Student: The target is a DNA cytosine methyltransferase from Pseudomonadota, or part of one: MNNHAVFSFFSGAGFLDLGFEDAGFDVAFVNEINPSFMDAYKFSREHLNKKPPLFGYSQNSINEFLTNQKGALAIDILQAKEKYQTIGFIGGPPCPDFSVGGKNKGQEGENGRLSDSYINVIINNKPDWFLASFIAA

The starting binder is this nanobody: QVQLQESGGGLVQAGGSLRLSCAASGNIDSSTVRGWYRQAPGKEREFVAAINRKGDEVYADSVKGRFTISRDNAKNTVYLQMNSLKPEDTAVYYCASLTRDYWGQGTQVTVSS

Predicted starting complex, target first:
């Protein structure tokens, strides 16, 4: 068990997470709502002989951690703070799509709300550090 | 085996205070996060507050600023100080370990208007 952990949100297939593991972090939690990305994530970890995250995999929307899963996440963070020297959050929320102008105002608002949701999860849980990486559509 | 025993519940007027206690006996998990949950009639059990062995605390939004969780590791006891109580706080309060395999029997808190 390493001294430092990350909780991964918007994990995709896990390329960011693997980079942190190679740098000596444990991936303690994985959240990805897309089942195909989550399947790719798990497939990749199994074939690379990576240990499963200590607190498991979640396919909940990020918004559940502000409502129905807020307590469950908070408990995992309290347990992680006992096990690790530092806890970081990593995530690549979808970038607001400014390249289509006003054409996707509903979509643009939804992506902005997901970025706000991630920031609010960070504010509520107060990791020692965080990374937000925007991936252009 | 772990046993959790709640105490300190009762009837209190709105605006009043109560202090709940949760004593643990038996072989408790050394990495245990201790917490309080509550269940009002006809509603699902909901998270109230939690504390780890280092003393880090977390609260549900509905109780933040009014309730304080604390622990006495020497007595293996967790406390919930409930101030500025509202009728909406009326529920059975349960203490629990992190795994939720260990739950107390619950203590009734009733807040009258």
């Amino acid at each position: 068990m390493n001294n430092h952990a990350v909780f991964s949100f918007f994990s995709g297939a896990g390329f960011l997470d693997l980079g942190f593991e190679d740098a000596g972090f444990d991936v303690a939690f994985v959240n990805e709502i897309n089942p195909s990305f989550m399947d790719a994530y798990k497939f990749s970890r199994e074939h690379l002989n990576k240990k499963p995250p200590l607190f498991g995999y979640s396919q909940n929307s990020i918004n559940e951690f502000l409502t129905n899963q807020k307590g469950a996440l908070a408990i995992d963070i309290l347990q992680a703070k006992e096990k690790y020297q530092t806890i970081g959050f990593i995530g690549g929320p979808p970038c607001p799509d400014f390249s289509v102008g006003g054409k996707n105002k509903g979509q643009e608002g939804e992506n902005g709300r997901l970025s706000d949701s991630y920031i609010n999860v960070i504010i509520n849980n107060k990791p020692d550090w965080f990374l937000a990486s925007f991936i252009a559509a | 085996q772990v046993q959790l025993q709640e105490s300190g519940g009762g009837l209190v007027q709105a605006g009043g205070s109560l202090r709940l206690s949760c004593a643990a006996s038996g072989n408790i998990d050394s990495s245990t996060v201790r917490g309080w949950y509550r269940q009002a009639p006809g509603k699902e059990r909901e998270f109230v507050a939690a504390i780890n062995r280092k003393g880090d605390e977390v609260y549900a939004d509905s109780v933040k600023g009014r309730f304080t969780i604390s622990r006495d590791n020497a007595k293996n006891t967790v406390y919930l100080q409930m101030n500025s109580l509202k009728p909406e706080d009326t529920a059975v309060y349960y203490c629990a370990s992190l795994t939720r395999d260990y739950w107390g029997q619950g203590t009734q808190v009733t807040v009258s208007s």

Where do they meet?

Tutor: Along a helical stretch of the target, K70 to E82, numbering each chain sequentially rather than by an antibody scheme. The binder's V33, F47, V58 and L98 cover a largely nonpolar patch around target I75 and L78. Its CDR2 residues N52, R53 and K54 form hydrogen bonds, and its D61 makes a salt bridge with target K70. These structures, and every shift in binding, come from computation, not measurement.

Student: What's the likely effect of the first step, T32I with D56G?

Tutor: T32 in CDR1 grazes target E82, and D56 in CDR2 grazes target L78 and K81. Likely a large loss in binding. No reliable complex emerges, so contacts can't explain it or single out either substitution.

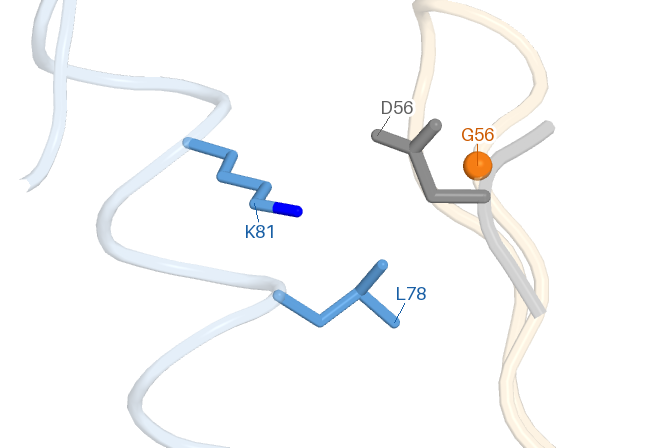
D56G near target L78 and K81, with the old side chain gray, the new residue orange and the target blue. Each close-up shows one of several predicted models, with close polar atoms joined by dashes; only those that persist from model to model count as bonds in the text.

Student: I need to at least match the best design so far. Does E57T with L98P clear that bar?

Tutor: E57 in CDR2 brushes target L78, while L98 in CDR3 rests on target I75. Yes, it is predicted to match, though the starting design stays. T57 remains peripheral, P98 meets target Q79, and binder V33 picks up I75, perhaps compensating for the missing leucine.

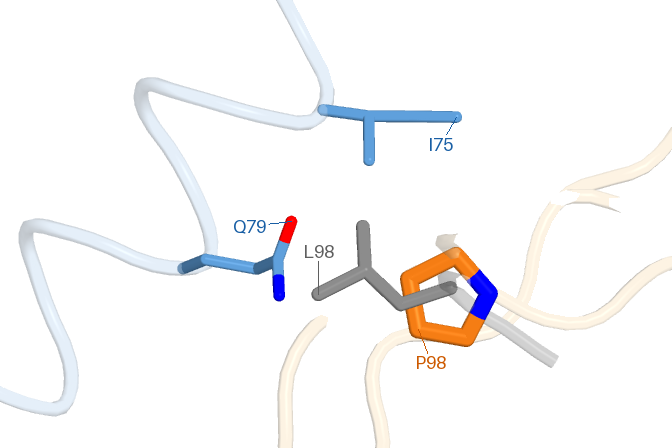
L98P with target I75 and Q79.

Student: Does N52F favour binding or disfavour it?

Tutor: N52 hydrogen-bonds to the backbone of target L78 and nestles against L78 and E82. The substitution strongly disfavours predicted binding, leaving no dependable placement. Phenylalanine's ring can't make that bond and may be too bulky here.

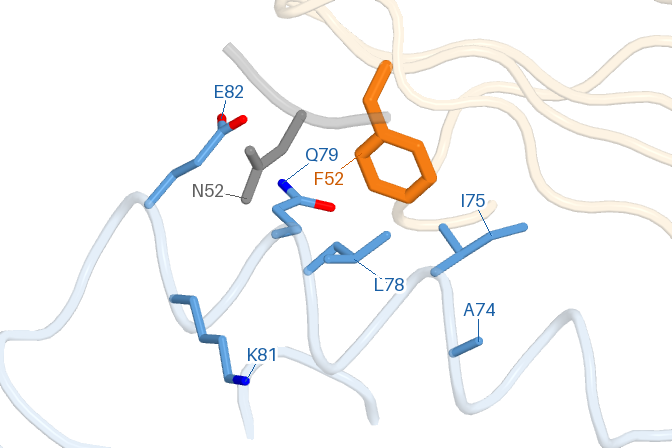
N52F with target residues including L78, K81 and E82.

Student: Evaluate the effect of I51Y with N52R on affinity.

Tutor: I51 only skims target L78, whose backbone N52 bonds to. Predicted affinity drops sharply, and the binder's position becomes uncertain. Arginine can donate hydrogen bonds but is probably too long to reproduce asparagine's; the tyrosine may also contribute.

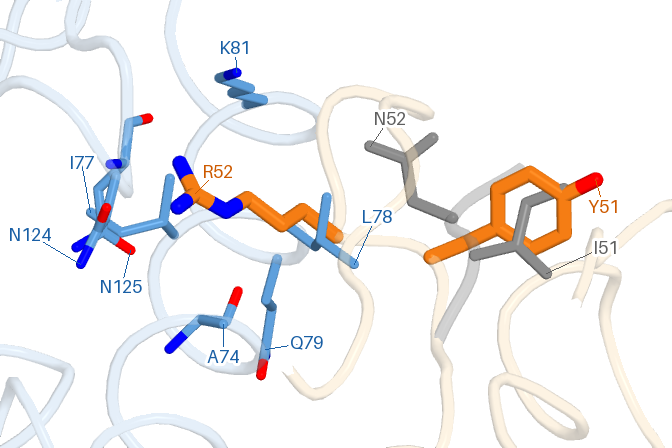
I51Y and N52R laid onto the earlier pose, near target I77, L78 and K81.

Student: Could you say whether S31R with N52I is favourable?

Tutor: S31 in CDR1 lightly touches target E82, and N52 holds the target's L78 backbone. No, the pair is predicted to be highly unfavourable, with no convincing complex. Isoleucine lacks the amide, a loss shared by all three replacements of N52, though S31R's part is unknown.

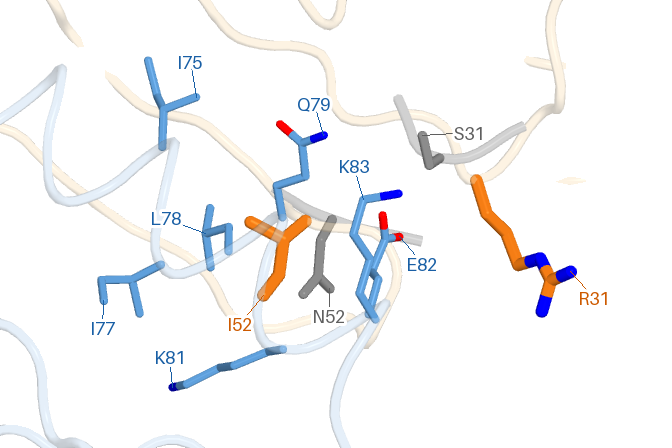
S31R and N52I overlaid on the earlier pose, near target L78, Q79 and E82.

Student: What's the likely effect of A50K?

Tutor: A50 in CDR2 just reaches target I75 and L78. Likely a large loss in binding. There is no trustworthy arrangement to inspect, but a long, charged side chain plausibly fits poorly against these hydrophobic residues.

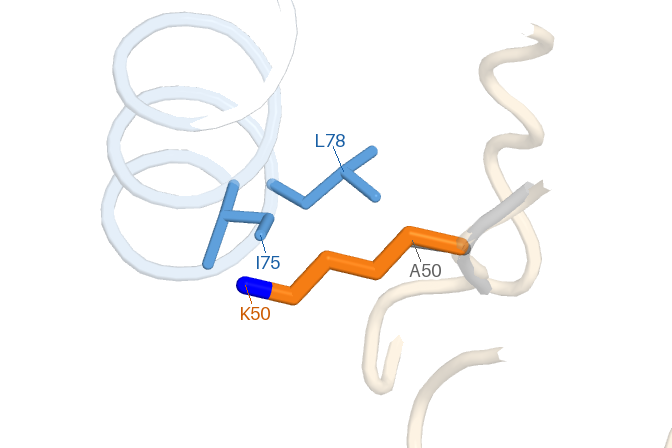
A50K placed on the earlier pose, beside target I75 and L78.

Student: Is L98F at least as good as the best design so far?

Tutor: That is still the starting design, where L98 lies against target I75. Yes, it is predicted to surpass it, and L98F is carried forward. F98 keeps the same partner, so the broad ring may simply cover the isoleucine's nonpolar surface better.

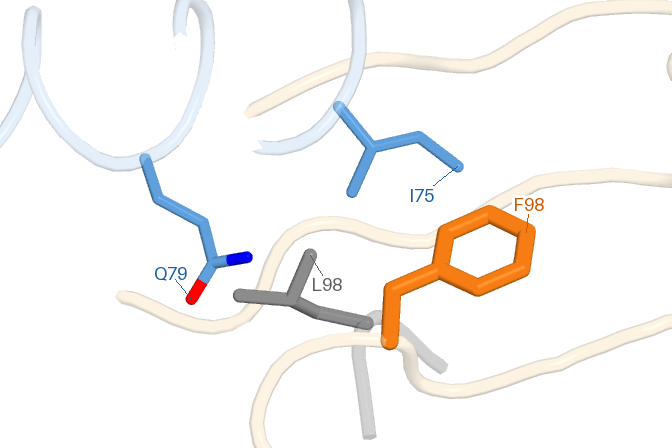
L98F with target I75 and Q79.

Student: Does adding R53T with T99R favour binding or disfavour it?

Tutor: R53 bonds through its backbone to target E82, and T99 in CDR3 grazes target Q79. The pair disfavours modelled binding and is dropped. Yet T53 keeps the backbone bond and adds another hydrogen bond and packing with E82. R99 bonds to the backbone of target L54 and leans on target F55, while binder F98 gains F55 and Q79. These added contacts don't explain the decline.

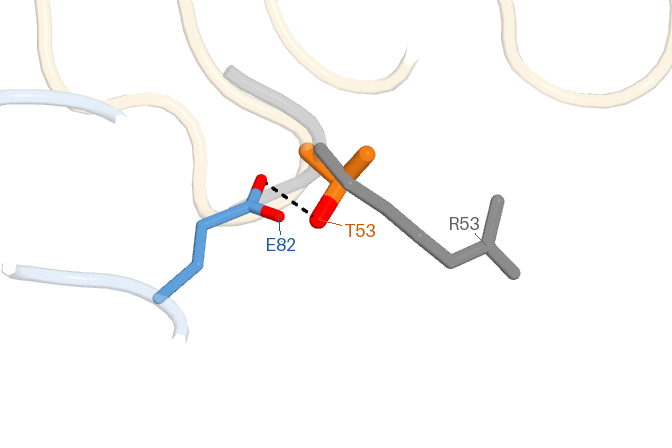
R53T beside target E82.

Student: Evaluate the effect of V58L on affinity.

Tutor: V58 in CDR2 sits against target A74 and L78. Computed affinity falls steeply. L58 retains only A74, and the binder's framework F47 loses target G71. Leucine is also hydrophobic, but its different branching may nudge the binder out of place.

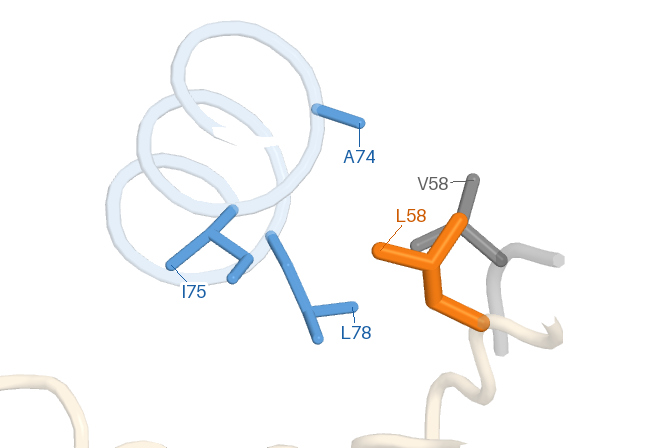
V58L with target A74, I75 and L78.

Student: Could you say whether V58Y is favourable?

Tutor: It replaces the same valine on target A74 and L78. The prediction is neutral, so it isn't kept. Y58 contacts target K70 and A74, perhaps trading one patch for another. Size alone therefore seems not to be leucine's problem.

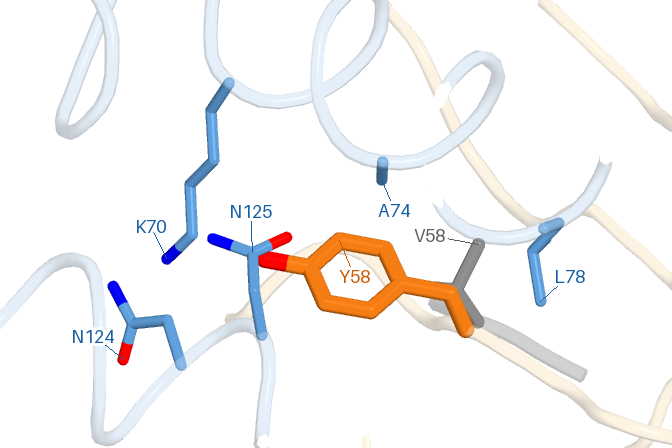
V58Y with target residues including K70, A74 and L78.

Student: What's the likely effect of T99K?

Tutor: T99 has only a glancing contact with target Q79. Likely no real change, and threonine stays. K99 lands near target K83, another positive charge, but flexible lysines may keep that repulsion small.

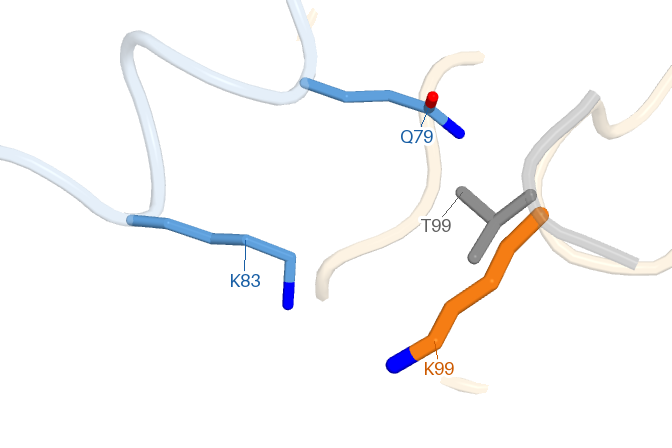
T99K with target Q79 and K83.

Student: Does I51P with D56L hold level with the best design so far?

Tutor: Both CDR2 residues skim target L78, and D56 also skims target K81. No, it is predicted to fall far short, with no credible complex. Proline might distort the backbone leading into binder N52, or the loop may need its aspartate; this step can't separate them.

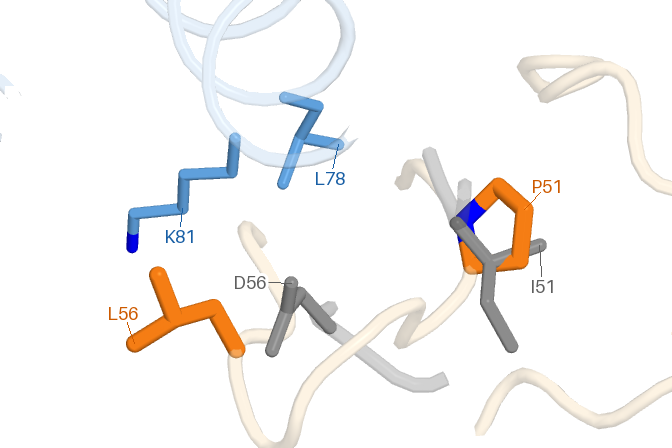
I51P and D56L laid onto the earlier pose, near target L78 and K81.

Student: Does S31N with V33M favour binding or disfavour it?

Tutor: In CDR1, S31 brushes target E82 and V33 presses on target L78 and Q79. The pair is expected to disfavour binding. N31 stays marginal, M33 adds target I75 and binder R53 settles against E82, but binder V58 loses target A74. The longer methionine may shift the fit, though its effect isn't isolated.

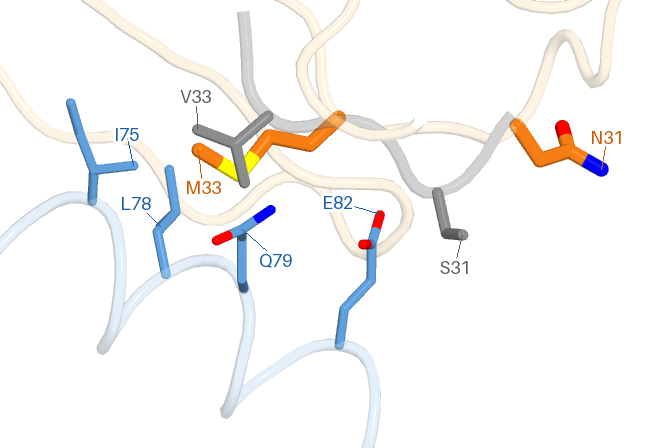
S31N and V33M with target I75, L78, Q79 and E82.

Student: Evaluate the effect of E57T with V58S on affinity.

Tutor: E57 scarcely reaches target L78, while V58 rests on target A74 and L78. Predicted affinity increases, and both substitutions join L98F in the best design so far. T57 and S58 touch those partners only lightly, but binder V33 gains target I75. Serine may let the helix settle differently, yet that contact also appears in the earlier step containing E57T, so the credit belongs to the pair.

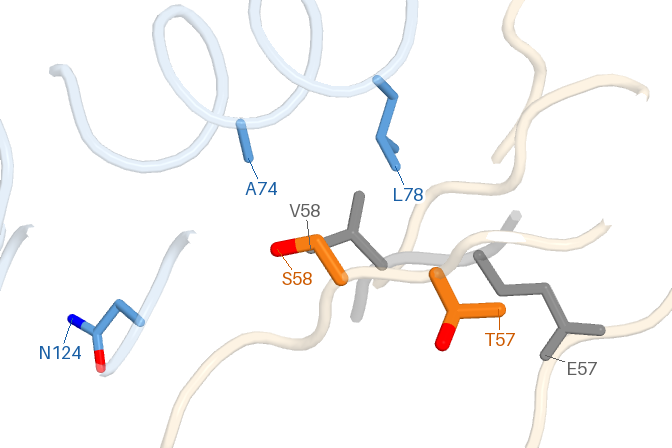
E57T and V58S with target A74, L78 and N124.

Student: Could you say whether R53T alone is favourable on this design?

Tutor: R53 still bonds to target E82 through its backbone. No, it is predicted to be unfavourable. T53 again adds a hydrogen bond and packing there, binder Y37 gains target I75, and binder F98 gains target F55 and Q79. The contacts don't account for the loss; possibly arginine's positive charge matters near the acidic E82.

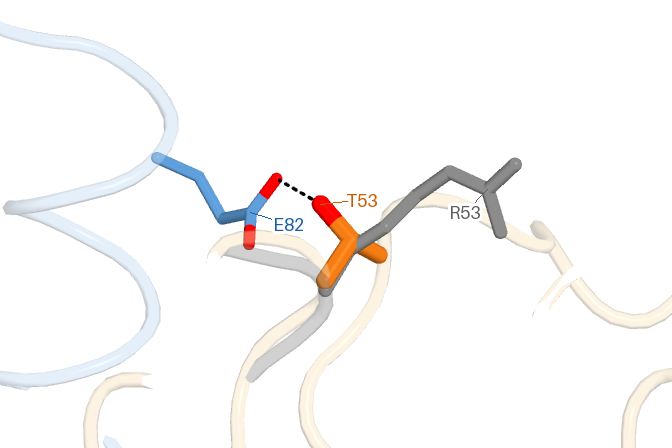
R53T next to target E82.

Student: What's the likely effect of S58L?

Tutor: S58 lightly touches target A74 and L78. Likely a large loss in binding. L58 presses on A74, but the binder's V33 and F47 lose target I75 and G71 respectively, and its D61 loses the salt bridge to target K70. Again, leucine seems to disturb the wider interface.

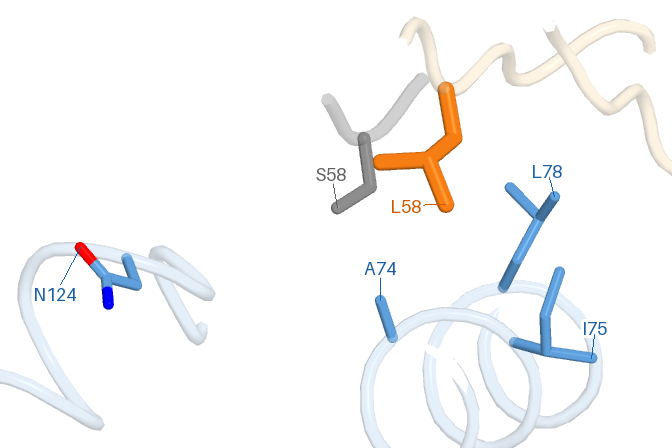
S58L with target residues including A74, I75 and L78.

Student: Does V33R at least equal the best design so far?

Tutor: V33 now lies against target I75, L78 and Q79. No, its predicted binding falls far short, without a reliable placement. Arginine probably brings too much length and charge to this mostly hydrophobic spot.

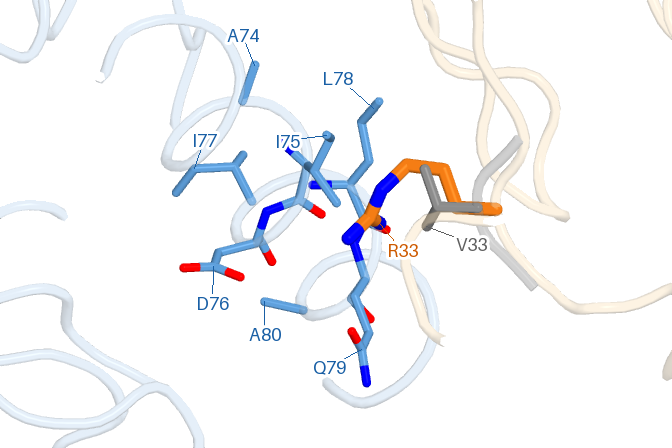
V33R overlaid on the earlier pose, near target I75, L78 and Q79.

Student: Does F98P favour binding or disfavour it?

Tutor: F98 rests on target I75. Neither, the prediction suggests, so phenylalanine stays. P98 contacts target Q79 instead. With binder V33 already covering I75, the ring may be dispensable.

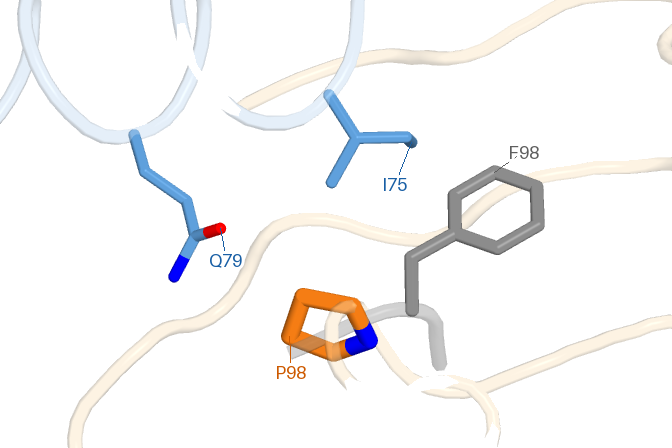
F98P with target I75 and Q79.

Student: Which design is best overall?

Tutor: The one carrying E57T, V58S and L98F. Its interface is modelled with confidence, and it is predicted to bind far better than the start: QVQLQESGGGLVQAGGSLRLSCAASGNIDSSTVRGWYRQAPGKEREFVAAINRKGDTSYADSVKGRFTISRDNAKNTVYLQMNSLKPEDTAVYYCASFTRDYWGQGTQVTVSS

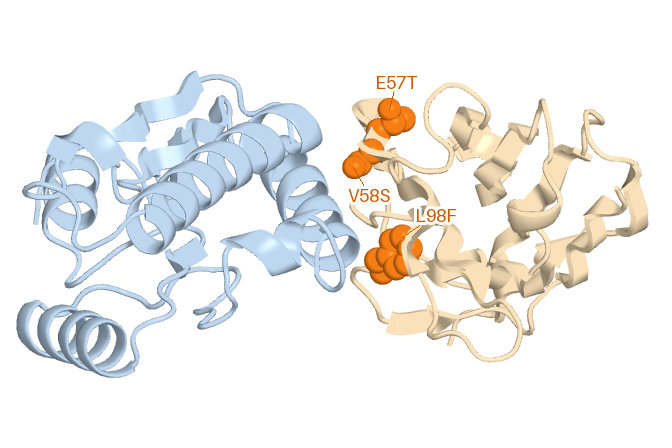
The final complex, with the target pale blue, the binder pale orange, and the side chains from E57T, V58S and L98F as orange spheres.

Student: So what does this target want from a binder?

Tutor: The predictions favour nonpolar cover for the target's I75 and L78, bordered by polar contacts. A compact binder V33 lies against both, and F98 adds cover for I75, although proline does about as well in the final design. In CDR2 they favour N52, whose short amide bonds to the target's L78 backbone, and arginine over threonine at 53, beside target E82. Around these, binder K54 and D56 engage target K81, T99 meets target Q79, F47 meets target G71, and D61 pairs with target K70.

They also favour the small, polar T57 and S58 together. They disfavour leucine at binder position 58, long charged residues at 33 or 50, and replacing N52. Positions 51 and 56 deserve caution, though they change only in paired substitutions. Judge each substitution by the whole interface, because extra contacts can accompany weaker predicted binding.